# Shaping a minibinder for a bacterial adenosylhomocysteinase

The target is a bacterial protein annotated as adenosylhomocysteinase, possibly just one domain of it. Its binding site is a surface of beta strands bordered by loops and helices.

Target sequence: MIDVLANPVSQASRDFAVAVFVIHDGRVLLHRHARLARWLPPGGHVEPGELPDDAATREVFEETGVIATLRGPSAISVDRPGQPRQLIRPAGIQLTDIAPGHQHIDLVYFATGQPATPRPGVSWFAAAELPALGLTDEIAAWCDAALSDASLRLSAAR

Starting minibinder, 94 residues: MSYDEVRIEVYRHLFERAETDDEAFDYLVDIAEAFERGDRDEAVRLFKEMLERYLDDLDIDPDIRARLIDDVERSEDQMDEMKESLDLFIQNYR

Structure prediction before any mutation:
Amino acid sequence: MIDVLANPVSQASRDFAVAVFVIHDGRVLLHRHARLARWLPPGGHVEPGELPDDAATREVFEETGVIATLRGPSAISVDRPGQPRQLIRPAGIQLTDIAPGHQHIDLVYFATGQPATPRPGVSWFAAAELPALGLTDEIAAWCDAALSDASLRLSAAR
Amino acid sequence: MSYDEVRIEVYRHLFERAETDDEAFDYLVDIAEAFERGDRDEAVRLFKEMLERYLDDLDIDPDIRARLIDDVERSEDQMDEMKESLDLFIQNYR
């Protein structure tokens, strides 16, 4: 028996989620959610047993067809057999209230990628185009941060 | 656990379920759309239908279950609370 009646909610339930801001040629990748009619970054839950890096690239591909390369500074340069595998450091980590008693821990990534076969509801936007999209302040700020990140602008040379 | 505490847990369950169940998500969006066009009667109808569909996920006292569903029609405050929670969910959805 699930004991929903035993105690009041004493702490929020929390899930890890990813959001990915993919940059190409000075433009940011967004997709339009069909039911919400909103432009959103690709993203979603980190599934049981899934690495956050893998969730991030999976969600970008599933929602947009783009193969993303996550970008982020490494804290250390150890990438040898027998040592811990270094994952990409998110550009940000934030706590979002989704519903009463339920929160997401958002791992926000910056990434680069190439345009894929066009599909409805998937587009790349220049900074000047973003104000017309009705983005939340938070998504707009992340878009601006990703578009301004010098390492992402230089990634084509790497 | 008080009735209000059970109600809060039930609402949390519905929002969590909507993150992984397309039908539950569609209920929430349909309810939000009904509120947006001022059709509170439709919002009530959909919310009752959603509760009846998803309350069996939880092992709830049948009298409390019946009261939860009946209160959707009777309590303007609870529907206002649901609307506020729904606005938050929709605002922050990704």

The binder's helix 1 runs from the target's N-terminal segment to a histidine cluster, His45, His102 and His104. Helix 2 faces the target loop carrying Arg35 and Leu36. Helix 5 follows the target from Thr96 to Pro100, and the tail after it reaches target Glu138.

Nothing here has been tested in a lab: the structures and all effects on binding are a model's predictions. Each trial mutates the reference, meaning the best design so far, and is compared with it. Mutations carry forward only when they produce a new reference.

## The N-terminus and the flanking helices

Trial 1, M1V+E5I, performs about as well as the reference in silico. The binder's first residue trades target Leu5 and Pro8 for Val4, while position 5, in helix 1, shifts a faint contact from target Pro8 to Val9. One peripheral hydrophobic contact seems as good as another.

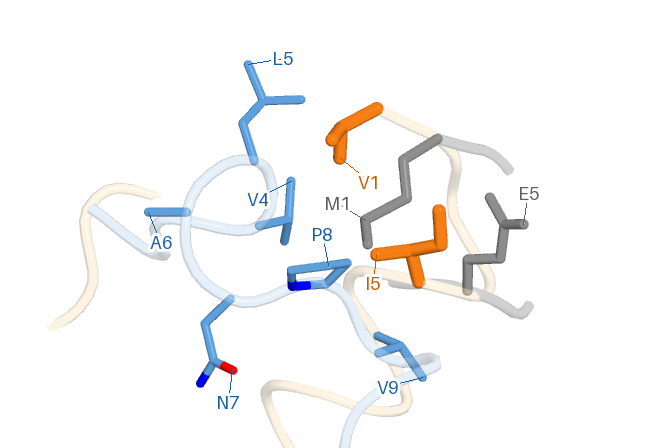
M1V+E5I beside target Val4 through Pro8 and Val9, with old side chains in gray, new ones in orange and target residues in blue. Throughout, dashed lines are the polar contacts of just the one model drawn; the discussion ignores those that don't recur across predictions.

In trial 2, D30P+L88M underperforms in silico. Binder Met88, in helix 5, keeps leucine's contacts with target Asp97, Ile98 and Ala99. In helix 2, however, both position 30 and Glu33 lose their salt bridges to target Arg35. Proline removes a charge and tends to distort helices, making it the likelier cause, though the trial does not separate the mutations.

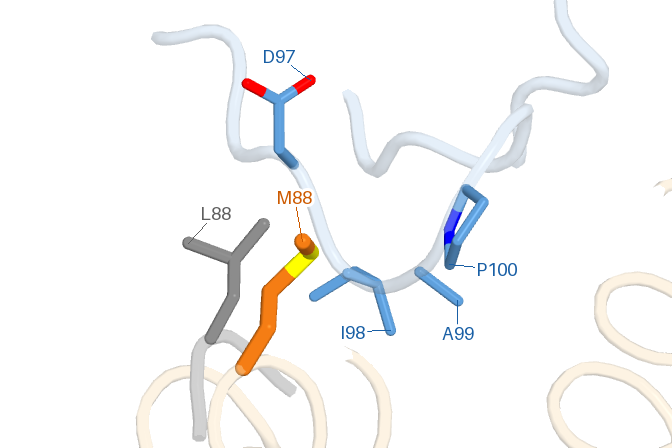
L88M with target Asp97, Ile98, Ala99 and Pro100.

D57Y, in trial 3, makes no appreciable computed difference. Neither aspartate nor tyrosine keeps hold of the target from this spot in the binder's helix 3.

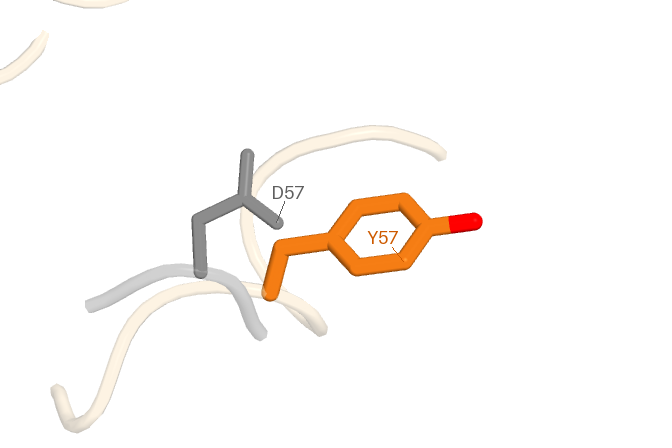
D57Y, with no target residue near enough to draw.

Trial 4 introduces F89L, which underperforms the reference in silico. Binder Phe89, in helix 5, rests against target Ile98, and their backbones share a hydrogen bond. Leucine only grazes Ile98, the bond disappears, and binder Leu88 leaves target Ala99. The broad ring may help hold this stretch in register, and new contacts elsewhere do not make up for it.

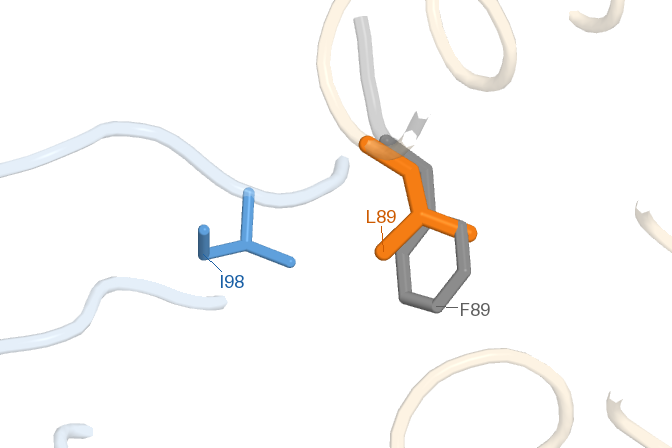
F89L next to target Ile98.

## Around the target's Gly101 and Arg35 loops

With R12S, trial 5 comes out level in silico. Binder Arg12, in helix 1, leans on target Gly101 without forming a salt bridge. Serine brushes Gly101 and its surroundings, while binder Phe15 gains target Pro100 and Leu88 loses target Ala99. The long, charged side chain appears dispensable.

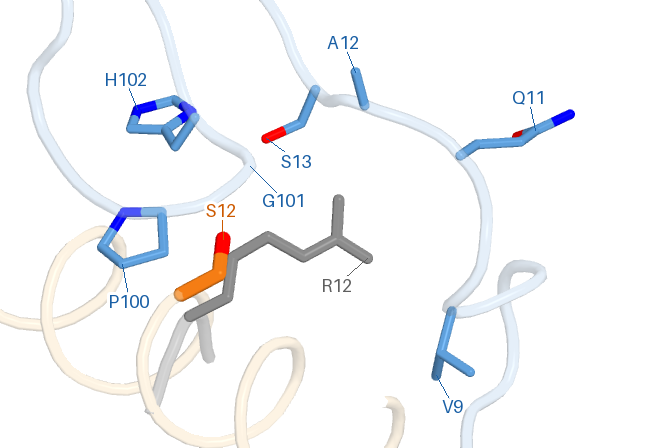
R12S near target Ser13, Pro100, Gly101 and His102.

Trial 6, F25L, roughly matches the reference in silico. Binder Phe25, in helix 2, lies against target His33, Arg35 and Leu36, whereas leucine only skims His33. The binder shifts, and its Phe89 loses the backbone bond to target Ile98. The contacts do not explain why these losses cost so little.

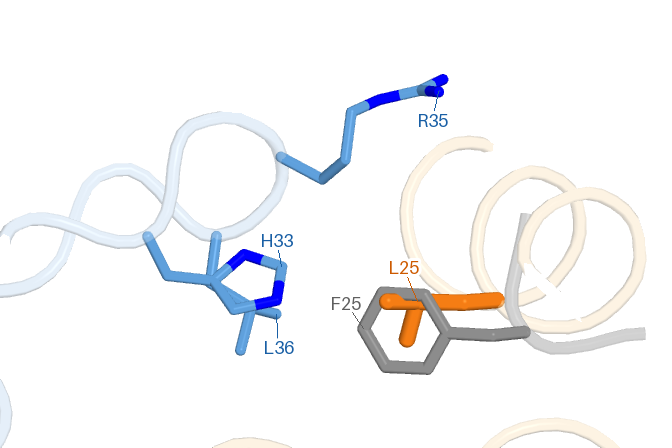
F25L with target His33, Arg35 and Leu36.

The prediction hardly moves for M1I in trial 7. The binder's first residue gives up target Leu5 and Pro8 and finds no lasting replacement, suggesting that it contributes little.

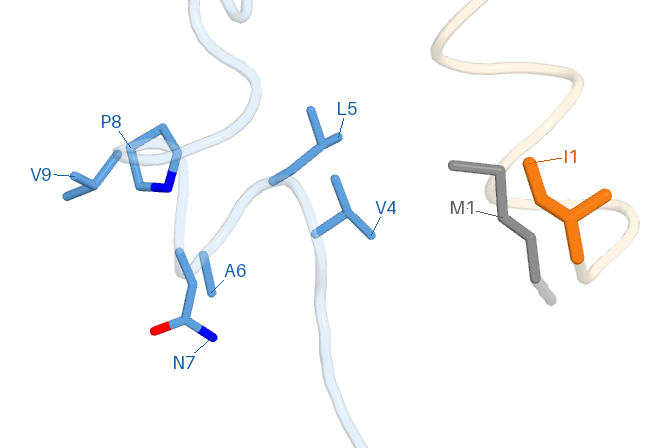
M1I beside the target segment from Val4 to Val9.

Trial 8 combines V29M+D80N and outperforms the reference in silico. In the binder's helix 2, Met29 sits against target Arg35, as valine did. Position 80, in helix 5, has no stable target contact before or after. Methionine is longer and better suited to a helix than valine, so it may cover the arginine's hydrocarbon stem more fully or steady helix 2. Neither mutation is tested alone, and both carry forward in the new reference.

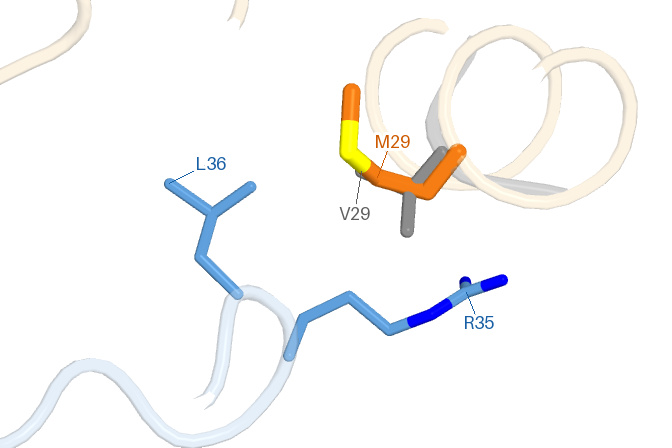
V29M beside target Arg35 and Leu36.

## The Ile98 strand and the histidine cluster

L88Y underperforms in silico in trial 9. Binder Tyr88 meets target Asp97, Ile98 and Ala99 just as leucine does, and binder Tyr93 even adds a backbone hydrogen bond to target Arg38. The contacts offer no clear cause, though a bulky, rigid ring may fit this strand less comfortably.

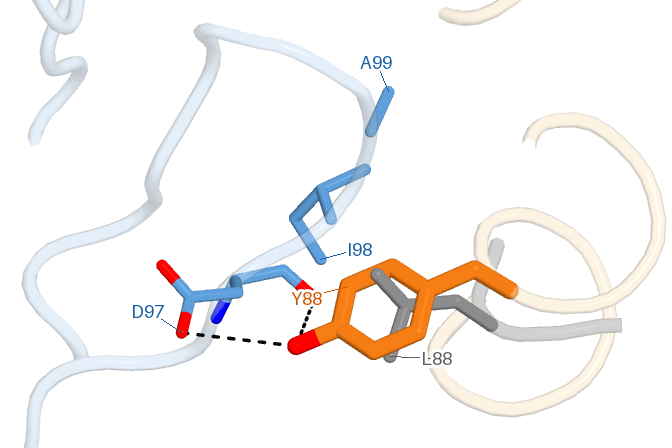
L88Y against target Asp97, Ile98 and Ala99.

Trial 10 makes E19T, and the design underperforms in silico. From helix 1, binder Glu19 hydrogen-bonds to target His45, His102 and His104, despite the nearby negative charge of target Asp15. Threonine still touches His45 and His104 but forms none of those bonds. Binder Glu16 also loses its bonds to target Ser13 and His102 and ends up near Asp15 itself. The histidines seem to need glutamate's reach and its hydrogen-bond-accepting carboxylate.

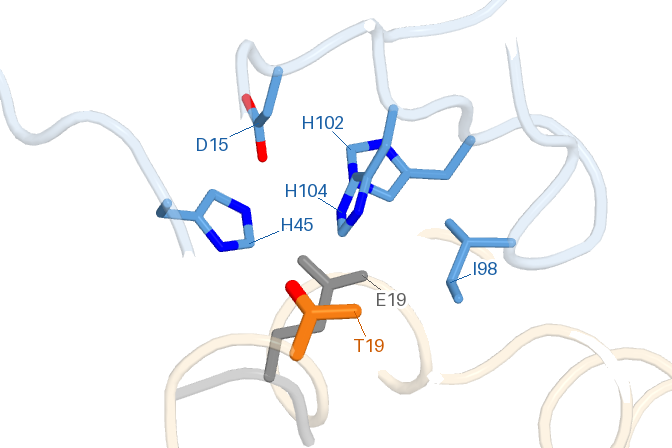
E19T among target Asp15, His45, Ile98, His102 and His104.

In trial 11, the pair E33Y+F89Y underperforms the reference in silico. Binder Tyr33 loses glutamate's salt bridge to target Arg35, and nearby binder Phe25 parts from target Leu36. Binder Tyr89 stays against target Ile98 but without the backbone hydrogen bond. Either mutation, or both, could be responsible.

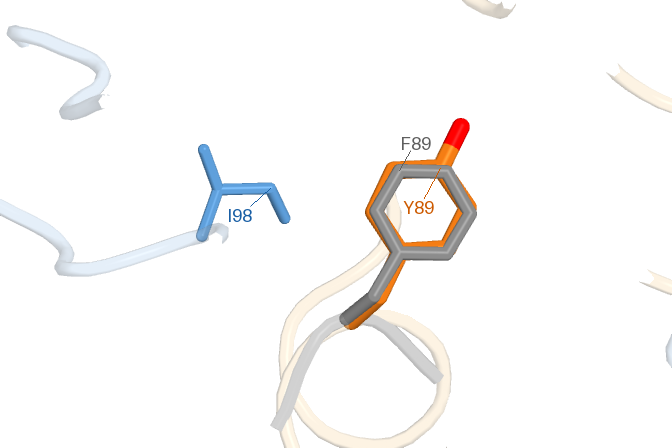
F89Y beside target Ile98.

Trial 12, E9A+L88M, holds even in silico. In helix 1, binder Ala9 settles against target Val9, which glutamate only brushed. Binder Met88 keeps target Asp97 and Ala99 and exchanges Ile98 for Pro100. Unless E9A masks a cost, flexible methionine is acceptable here, which points further toward proline as the problem in trial 2.

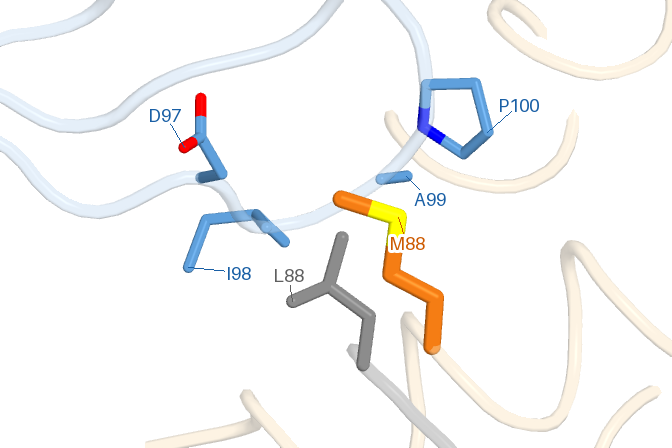
L88M alongside target Asp97, Ile98, Ala99 and Pro100.

## Helix 5, the tail and the Leu36 patch

Trial 13 introduces I90K, which outperforms the reference in silico. Near the end of helix 5, binder Lys90 keeps isoleucine's contact with target Leu36 and its backbone hydrogen bond to target Arg38. The differences lie in the tail. Binder Tyr93 leaves target His33 and Leu36 for His104 and gains a backbone bond to Arg38, while binder Arg94 gains target Leu40 and loses a salt bridge to target Asp106.

Lysine's hydrocarbon stem can stand in for isoleucine while its charged tip favors water, and the benefit may come from that or from the rearranged tail. I90K joins the reference.

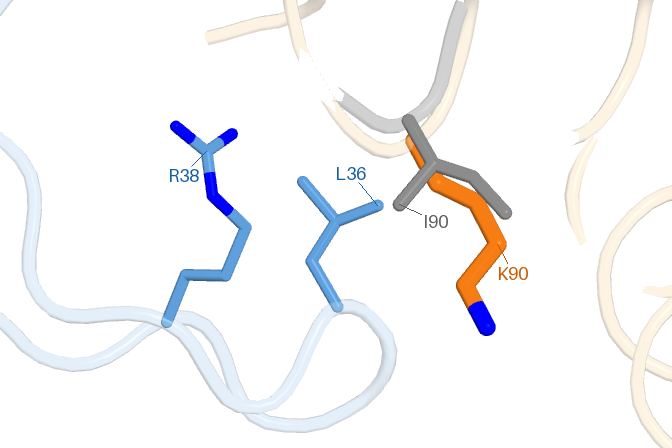
I90K with target Leu36 and Arg38.

R12S+R94Q, in trial 14, underperforms in silico. Binder Ser12 stays on target Gly101 and adds a hydrogen bond to its backbone. At the binder's C-terminus, Arg94 lies along target Leu40 and Ile139 and forms a salt bridge with Glu138, whereas the shorter, neutral glutamine makes only glancing contacts. Since R12S alone is neutral on an earlier reference, losing Arg94 is the more plausible cause.

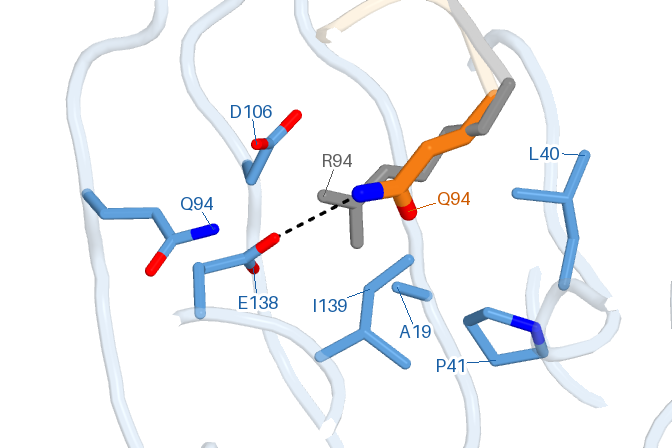
R94Q near target Ala19, Leu40, Pro41, Asp106, Glu138 and Ile139.

Trial 15, Q78S, is on a par with the reference in silico. Neither side chain engages the target from this helix 5 position. Binder Gln91 and Tyr93 lose their backbone bonds to target Arg38, so those bonds may matter little.

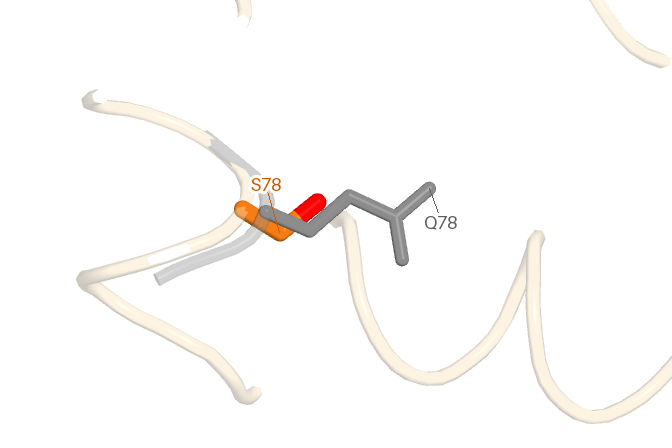
Q78S, with no target residue within drawing range.

In trial 16, F89Y alone underperforms in silico. Binder Tyr89 again contacts target Ile98 without the backbone hydrogen bond. Binder Leu88 loses target Ala99, binder Phe25 loses target Leu36, and binder Tyr93 returns to target His33 and Leu36. An added hydroxyl seems enough to unsettle the region, and it could account for trial 11 without any help from E33Y.

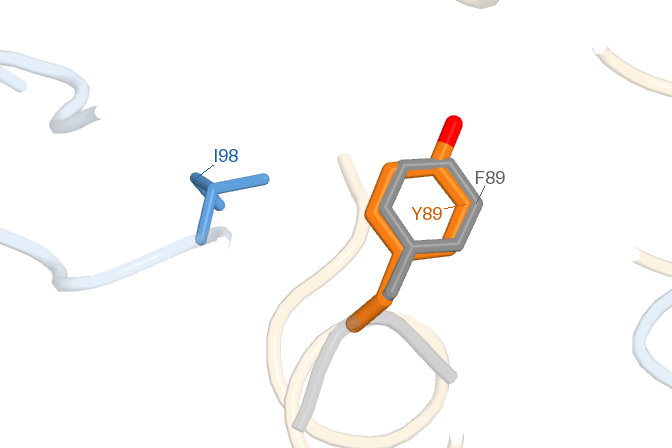
F89Y next to target Ile98.

Trial 17, F25I, underperforms the reference by a wide margin in silico. Binder Ile25 retains target Arg35 but loses His33 and Leu36, and binder Glu33 loses its salt bridge to Arg35. Because leucine is tolerated here on an earlier reference, the missing ring is unlikely to be the whole explanation. Isoleucine branches right beside the backbone, which may strain helix 2 or alter how it meets the loop.

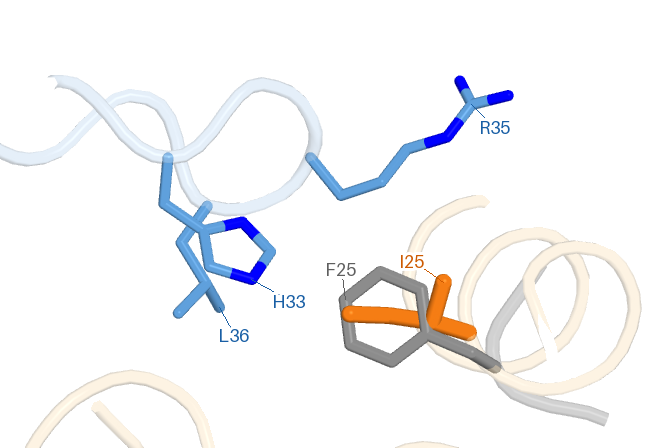
F25I with target His33, Arg35 and Leu36.

## The interface as a whole

The best design is the one from trial 13, carrying V29M+D80N+I90K. It far outperforms the starting design in silico, and its interface is predicted with confidence. In this complex, binder Met29 reaches target Leu36 as well as Arg35.

Final sequence: MSYDEVRIEVYRHLFERAETDDEAFDYLMDIAEAFERGDRDEAVRLFKEMLERYLDDLDIDPDIRARLIDDVERSEDQMNEMKESLDLFKQNYR

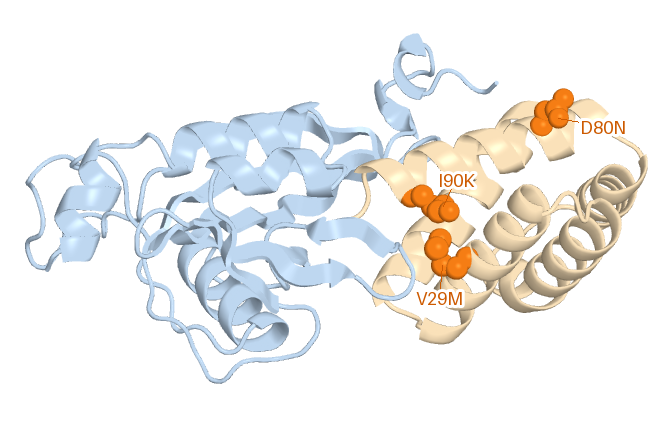
The final complex, with the target in pale blue, the binder in pale orange and side chains that differ from the start as orange spheres.

At the target's histidine cluster, the predictions favor a long hydrogen-bond acceptor: binder Glu19, with Glu16 bonding alongside. Along the target's Ile98 strand, they favor phenylalanine at binder position 89 over leucine or tyrosine, and leucine, or probably methionine, at 88 over tyrosine.

Around target Arg35, the favored design combines charge with hydrophobic cover. Binder Asp26, Asp30 and Glu33 supply salt bridges, position 25 takes phenylalanine or leucine, and methionine does well at 29, at least together with Asn80. At the binder's C-terminal end, the predictions prefer lysine at 90 and appear to want arginine at 94, whose stem meets target Leu40 and Ile139 while its charge pairs with Glu138.

The mutations tried at binder positions 1, 5, 12, 57 and 78 appear to matter little. For better predicted binding, avoid isoleucine at 25 above all, along with a short side chain at 19, tyrosine at 88, replacement of Phe89 and, less certainly, proline at 30 or a neutral residue at 94.